Side-chain swaps in a nanobody designed against a core-binding domain protein

The target is a core-binding (CB) domain-containing protein from Candidatus Thorarchaeota.

Target sequence: MEEKEFVAFMKKERKSDSTIAACLNDIMEFETYLEQKGTSLVKAIPSDLESFAQDYKNKKRTSKLMWTLSHFFEFIDNKELLFTARKIRKGKIKATRKPFKIKDFRGINSEHAIKLAEIGIDNVAKMLEVGKTSEMRLKLSKQTGLNIKIIEEIVKLSDLARIQGLKGIRARLYYNAGFDFLEKLRQTSPEELLQITREFVERTGFDGIAPLPKEAKGAIEAAKKLPDIIEW

Starting nanobody, numbered sequentially along the chain: EVQLVESGGGLVQAGGSLRLSCAASGFTLSNLVSTWYRQAPGKEREWVAAIMPNDYTSYADSVKGRFTISRDNSKNTVYLQMNSLKPEDTAVYYCNVFRPPPRRSDLDYWGQGTQVTVSS

Folding the sequences together gives this model.
Amino acid sequence: MEEKEFVAFMKKERKSDSTIAACLNDIMEFETYLEQKGTSLVKAIPSDLESFAQDYKNKKRTSKLMWTLSHFFEFIDNKELLFTARKIRKGKIKATRKPFKIKDFRGINSEHAIKLAEIGIDNVAKMLEVGKTSEMRLKLSKQTGLNIKIIEEIVKLSDLARIQGLKGIRARLYYNAGFDFLEKLRQTSPEELLQITREFVERTGFDGIAPLPKEAKGAIEAAKKLPDIIEW
Amino acid sequence: EVQLVESGGGLVQAGGSLRLSCAASGFTLSNLVSTWYRQAPGKEREWVAAIMPNDYTSYADSVKGRFTISRDNSKNTVYLQMNSLKPEDTAVYYCNVFRPPPRRSDLDYWGQGTQVTVSS
């Protein structure tokens, strides 16, 4: 049923029969990949597409797959996946190999991480997608039974984790020391950040390691380059 | 009026146990970092243990495995359970609470201390 309509769509786009046959094989390959992950074409989200692209090491094959899938996403009017496929093909976003897992943040309650994972939210990329707005965070709170403050904490840690090297224990250090928003990192100096985090570690015995000067400078620079993607 | 009041100190034999309490009034502990320090005569004040708002705990090497910090938000109280006490644990124990980041917060309170004496 969908195959016939897609073929008609591609013929309207003036594609040859051999091109259409190759596209159908590419779509089937993506669908098989999604089924092995326990999802479907209808339920697919941008991170599923990014993971699929990451699993292909061949740059030419990846480009061709994204070209095909963009036509399919246009056909079904999925603007979000269409946008993502086009960006992957153009190289504007990197296919990520393994997004950082929420359960691996230092000090995370394992029961909270499990409840999020049960509804498909096991990594920072997914958390940032579904936790973007206050309304979305309230929905997650209701779905999981977790207090809204717990959802907010995990979204903040996930947002900090967009900075290279600021994952796991480092994300927890910056968060607990009071740098729980990227804007706070943008507004501080490397010297002040070092002073505050060092004093925090000393006063609390937090895992014993304050940031190094190079790390602190890099975190501030990265925070200034990252766009805001969460609405508070 | 803001107060932190330590209690539970006293004289105990080596190998014994004590439980210190730090009761807060005039403010809520649940979103603050709570810590215990100690100061023996003639020595500098020494950090002992901390508990974060998210219940993450940490301990000085000298007390790991013997001391346990905890917080009861319904009683607005922080505890330090001290087991296997040694004469070198003899000190005045102080409760401190603060809101991170340090130096930028006006919420940084200290108790008056409670004496712990461990006899050999």
């Amino acid at each position: 049923m969908e195959e016939k309509e897609f073929v008609a769509f591609m013929k309207k786009e003036r594609k040859s029969d051999s091109t259409i046959a190759a596209c159908l094989n590419d779509i089937m390959e993506f669908e098989t990949y999604l089924e092995q992950k326990g999802t479907s074409l209808v339920k697919a989200i941008p991170s599923d597409l990014e993971s699929f692209a990451q699993d292909y090491k061949n740059k030419k094959r990846t480009s061709k797959l994204m070209w095909t899938l963009s036509h399919f996403f246009e056909f079904i009017d999925n603007k979000e996946l269409l946008f993502t496929a086009r960006k992957i093909r153009k190289g504007k976003i990197k296919a990520t190999r393994k997004p950082f897992k929420i359960k691996d943040f230092r000090g995370i309650n394992s029961e909270h991480a499990i409840k999020l994972a049960e509804i498909g939210i096991d990594n920072v990329a997914k958390m940032l997608e579904v936790g973007k707005t206050s309304e979305m965070r309230l929905k997650l709170s209701k779905q999981t039974g977790l207090n809204i403050k717990i959802i907010e904490e995990i979204v903040k840690l996930s947002d900090l984790a967009r900075i290279q090297g600021l994952k796991g224990i480092r994300a927890r250090l910056y968060y607990n020391a009071g740098f729980d928003f990227l804007e706070k990192l943008r507004q501080t100096s490397p010297e002040e950040l070092l002073q505050i985090t060092r004093e925090f570690v000393e006063r609390t015995g937090f895992d014993g390691i304050a940031p190094l000067p190079k790390e602190a400078k890099g975190a501030i620079e990265a925070a200034k380059k990252l766009p805001d993607i969460i609405e508070w | 009026e803001v107060q932190l009041v330590e209690s539970g100190g006293g004289l105990v034999q080596a190998g014994g146990s004590l439980r210190l309490s730090c009761a807060a009034s005039g403010f809520t502990l649940s979103n603050l970092v709570s810590t215990w320090y100690r100061q023996a005569p003639g020595k500098e004040r020494e950090w002992v243990a901390a508990i974060m708002p998210n219940d993450y705990t940490s301990y000085a090497d000298s007390v790991k495995g013997r001391f346990t910090i905890s917080r009861d938000n319904s009683k607005n109280t922080v505890y330090l359970q001290m087991n296997s006490l040694k004469p070198e644990d003899t000190a005045v124990y102080y409760c401190n609470v603060f809101r991170p980041p340090p130096r930028r917060s006006d919420l940084d309170y200290w108790g008056q201390g409670t004496q712990v004496t461990v006899s050999s």

All structures and effects on binding are a model's predictions, presumably reasonable but not measured.

1. The first variant carries P53L in CDR2, where the proline makes no consistent contact with the target. Predicted binding is greatly improved, and the variant becomes the parent, the design on which further swaps are made. L53 rests against target Y175 and N176. Elsewhere, binder Y37 gains a hydrogen bond to the backbone of target R203, while binder M52 and N54 reach target F206 and E153, respectively. Leucine probably adds nonpolar contact, and removing proline may also let the loop settle.

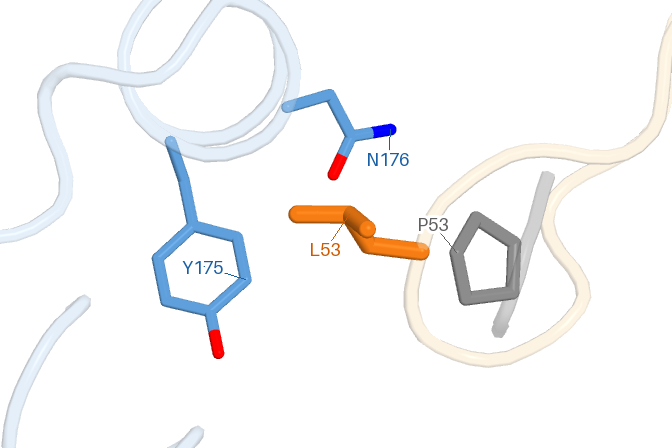
P53L beside target Y175 and N176, with the old side chain gray, the new one orange and target residues blue. These views use one predicted model apiece and draw its polar contacts as dashes; some don't hold up in repeat predictions, and the text doesn't count them.

2. S58H+F98H changes a CDR2 serine that grazes target T204, G205 and F206, and a CDR3 phenylalanine that lies against target F200, R203 and T204. The variant scores far below the parent and is dropped. It cannot be placed reliably on the target. Histidine may crowd position 58 or be too polar at 98, but the pair does not separate these effects.

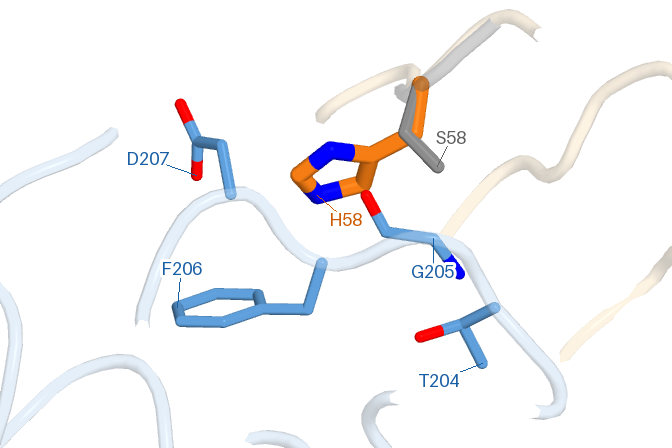
S58H, with the variant overlaid on the parent's pose, beside target T204, G205, F206 and D207.

3. P102G removes a CDR3 proline ring that contacts target I196, E199 and F200. Predicted binding is reduced, so proline stays. G102 only brushes target E199, and binder F98 loses contact with target F200. Glycine offers no side chain to cover this helix and may also loosen the loop.

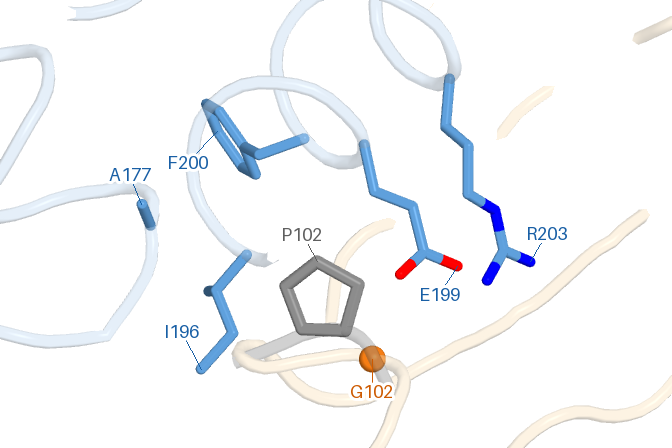
P102G with target A177, I196, E199, F200 and R203.

4. F98V alone replaces the ring that meets target F200, R203 and T204. This variant scores far below the parent and is discarded. No reliable binding arrangement emerges. Valine is nonpolar but short, suggesting that this position needs the reach or flat face of phenylalanine. Losing that residue could also account for the result with S58H+F98H.

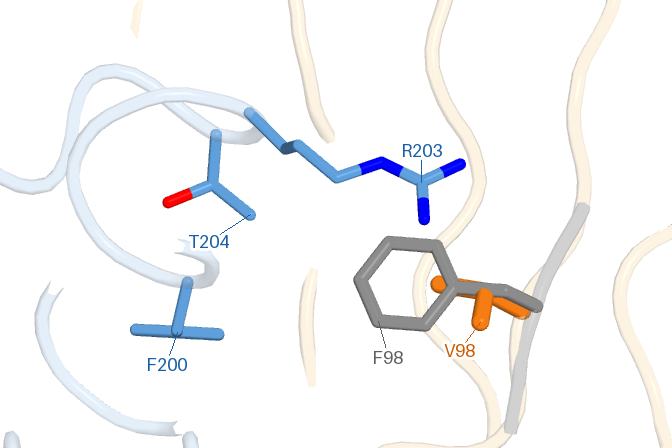
F98V with target F200, R203 and T204.

5. Y56K swaps a CDR2 tyrosine that touches target R106, G107, R172 and F206 and forms a hydrogen bond to target D207. Predicted binding is sharply reduced, and the parent is kept. The modelled complex is too uncertain to assign contacts. Lysine lacks the broad ring and would bring a positive charge near the target's arginines, both plausible costs.

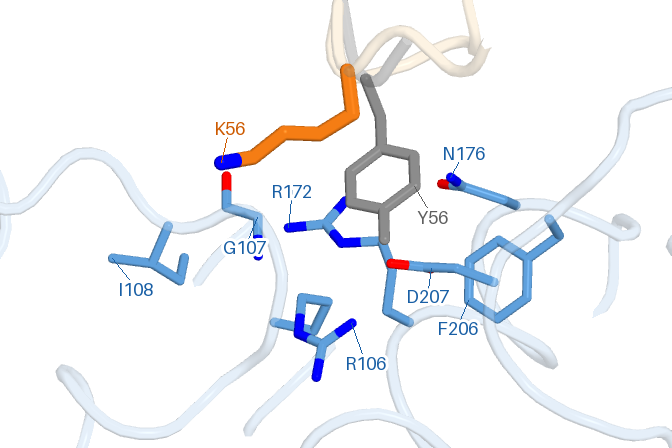
Y56K, with the variant overlaid on the parent's pose, beside target R106, G107, I108, R172, N176, F206 and D207.

6. L53Y puts an aromatic ring in place of the leucine lying on target Y175 and N176. The variant scores below the parent, so leucine remains. Y53 keeps only the Y175 contact. Binder M52 now touches target N176, and binder N54 forms a hydrogen bond to it while leaving target E153. The larger side chain seems to shift CDR2 into a less favorable fit.

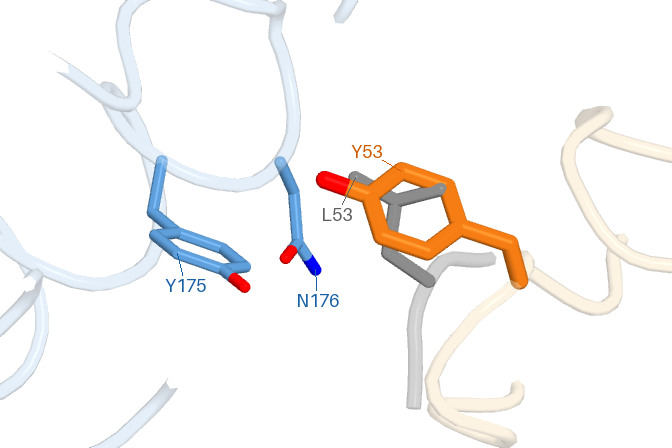
L53Y with target Y175 and N176.

7. Y56S trades the tyrosine that meets target R106, G107, R172, F206 and D207 for a small polar residue. A large reduction in predicted binding follows, and the swap is dropped. S56 makes no lasting contact, binder M52 loses target F206, and binder N54 loses both packing and a hydrogen bond with target E153. Serine is probably too short to fill the site or support the rest of CDR2.

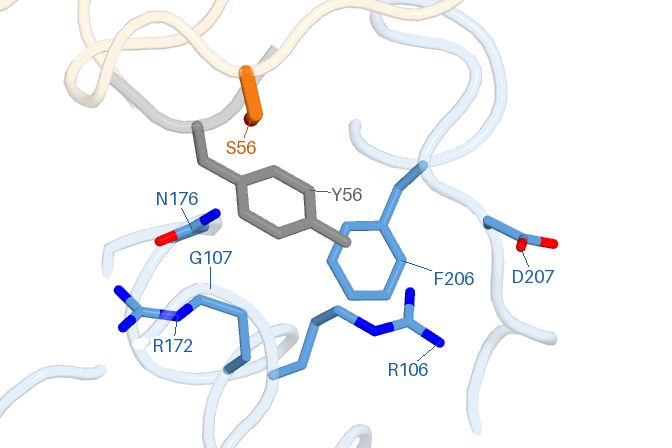
Y56S with target R106, G107, R172, N176, F206 and D207.

8. P100V alters a CDR3 proline that touches target A177. The variant scores above the parent and replaces it. V100 contacts target A177, G178 and F200, and neighboring binder P101 gains target G178 and F179. Binder Y37 loses its hydrogen bond to the target R203 backbone, and binder F98 loses target F200. The branched valine appears to fill this largely nonpolar patch well enough to outweigh those losses.

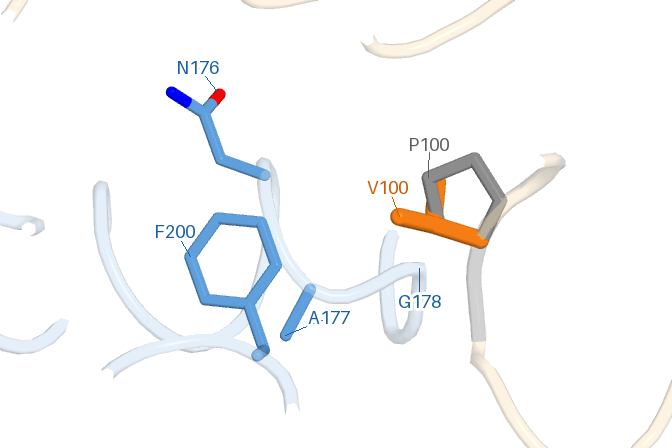
P100V with target N176, A177, G178 and F200.

9. Y56I replaces the tyrosine, which in this parent lies against target R106, G107 and F206 and forms a hydrogen bond to R106. Predicted binding is essentially unchanged, and tyrosine is retained. I56 contacts target G107 and R172. Alongside the lysine and serine results, this suggests that nonpolar bulk matters more here than a ring or a hydroxyl.

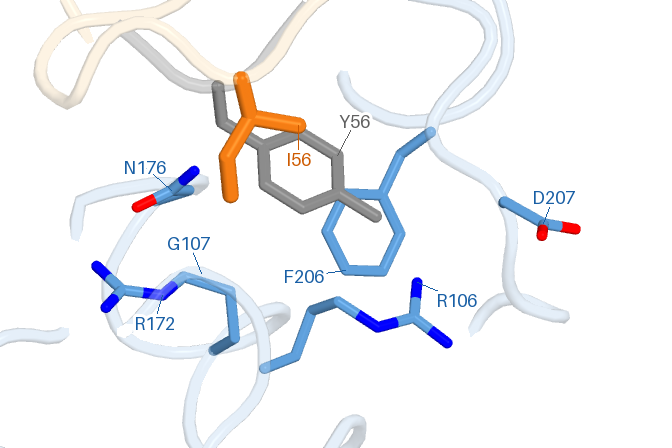
Y56I with target R106, G107, R172, N176, F206 and D207.

10. P101Y exchanges the CDR3 proline seated on target G178, F179 and I196. The variant scores below the parent and is set aside. Y101 keeps those contacts and adds target K184, while binder N54 gains a hydrogen bond to target Y175. However, binder V100 loses target G178, and binder P102 loses target I196 and E199. The bulky ring probably gains reach by displacing its neighbors.

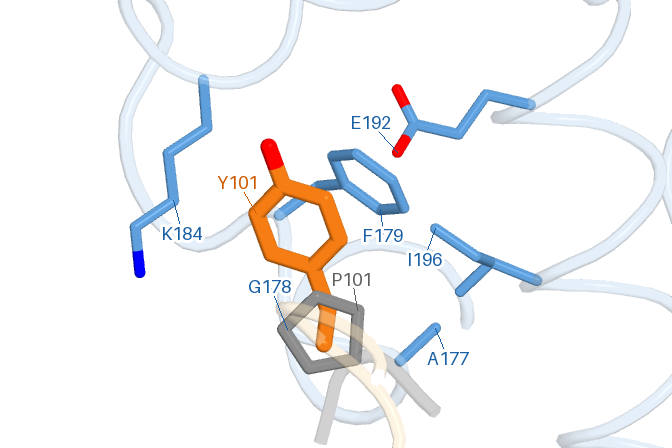
P101Y with target A177, G178, F179, K184, E192 and I196.

11. Y56H places a smaller ring where tyrosine meets target R106, G107 and F206. Predicted binding is greatly reduced, leaving the parent in place. H56 has no stable contact, and binder M52 separates from target F206. Since isoleucine is tolerated, histidine is probably too polar for this site despite being aromatic.

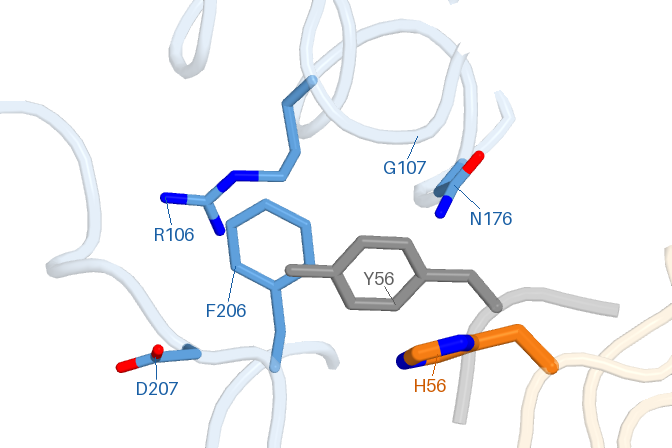
Y56H with target R106, G107, N176, F206 and D207.

12. P102L+S105G changes two CDR3 residues: the proline contacts target I196, E199 and F200, whereas the serine has no regular target partner. Predicted binding is improved, and both swaps pass into the parent. L102 lies against target E199 and R203, while G105 stays off the interface. Binder Y37 regains its hydrogen bond to the target R203 backbone, and binder M52 reaches target N176. Binder R103 moves its salt bridge from target E199 to E192, while binder R104 loses its salt bridge to E192 and its hydrogen bond to target T188. Leucine packing, glycine flexibility or both may reseat the loop, so neither swap can be credited alone.

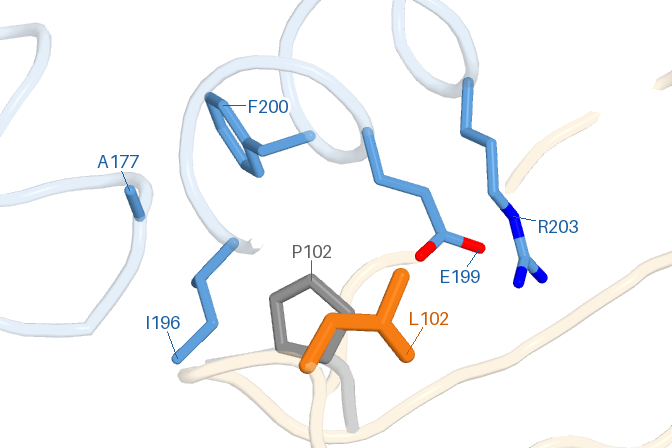
P102L with target A177, I196, E199, F200 and R203.

13. L29I+R99K makes conservative swaps in CDR1 and CDR3, at residues without persistent target contacts. The variant scores about level with the parent and is not carried forward. Neither new side chain engages the target, which likely explains the result.

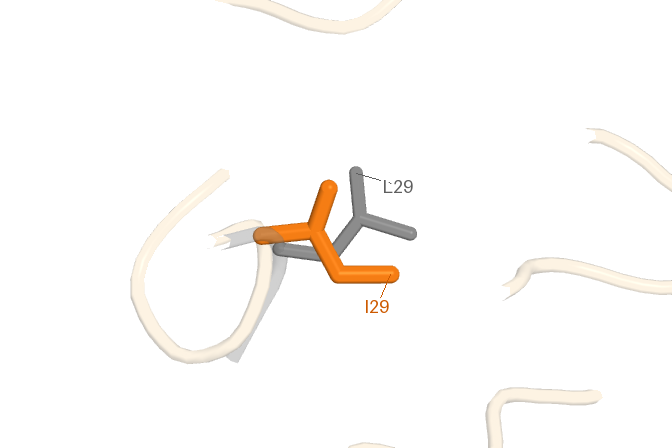
L29I, with no target residue near enough to draw.

14. R99K alone replaces the CDR3 arginine, which has no consistent partner on the target. Predicted binding is about the same, and arginine stays. K99 likewise remains off the interface, where one positive side chain presumably serves as well as the other.

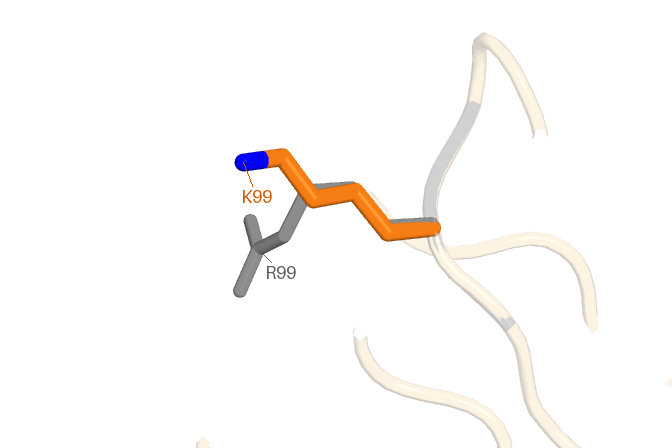
R99K, with no target residue close enough to be shown.

The best design carries P53L+P100V+P102L+S105G. It scores far above the starting nanobody, and its interface is predicted with confidence.

Final sequence: EVQLVESGGGLVQAGGSLRLSCAASGFTLSNLVSTWYRQAPGKEREWVAAIMLNDYTSYADSVKGRFTISRDNSKNTVYLQMNSLKPEDTAVYYCNVFRVPLRRGDLDYWGQGTQVTVSS

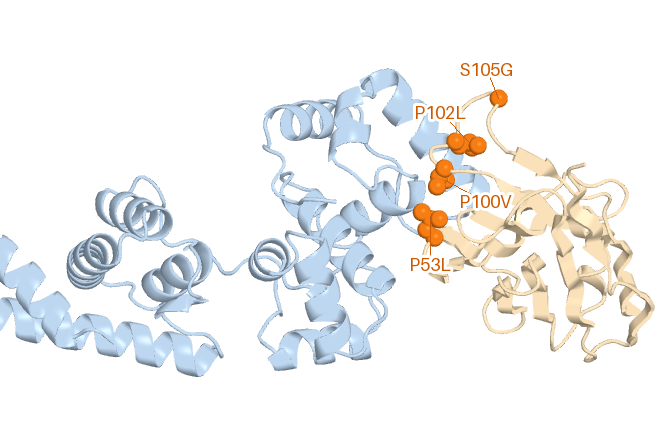
The whole final complex, with the target pale blue, the binder pale orange and side chains that differ from the start as orange spheres.

The predictions favor a binder that covers the target surface around F200, R203, T204 and F206 with well-fitted nonpolar side chains. Binder positions 56 and 98 are especially sensitive: 56 needs hydrophobic bulk, supplied by tyrosine or isoleucine, and 98 favors phenylalanine. Binder W47, A50 and M52 add packing around target T204. Polar contacts complete the modelled interface, with binder Y37, N96 and D108 holding target R203, and binder R103 pairing with target E192, although none of these supporting positions is varied.

In CDR3, the predictions favor valine at 100 and proline at 101 against target A177 to F179, and leucine at 102 when paired with glycine at 105. In CDR2, leucine is preferred to proline or tyrosine at 53. It is not among the final design's consistent contacts, so part of its benefit may lie in loop shape. The swaps to avoid are lysine, serine or histidine at 56, valine at 98, the histidine pair at 58 and 98, glycine at 102, and tyrosine at 53 or 101, where extra bulk appears to disturb neighboring contacts.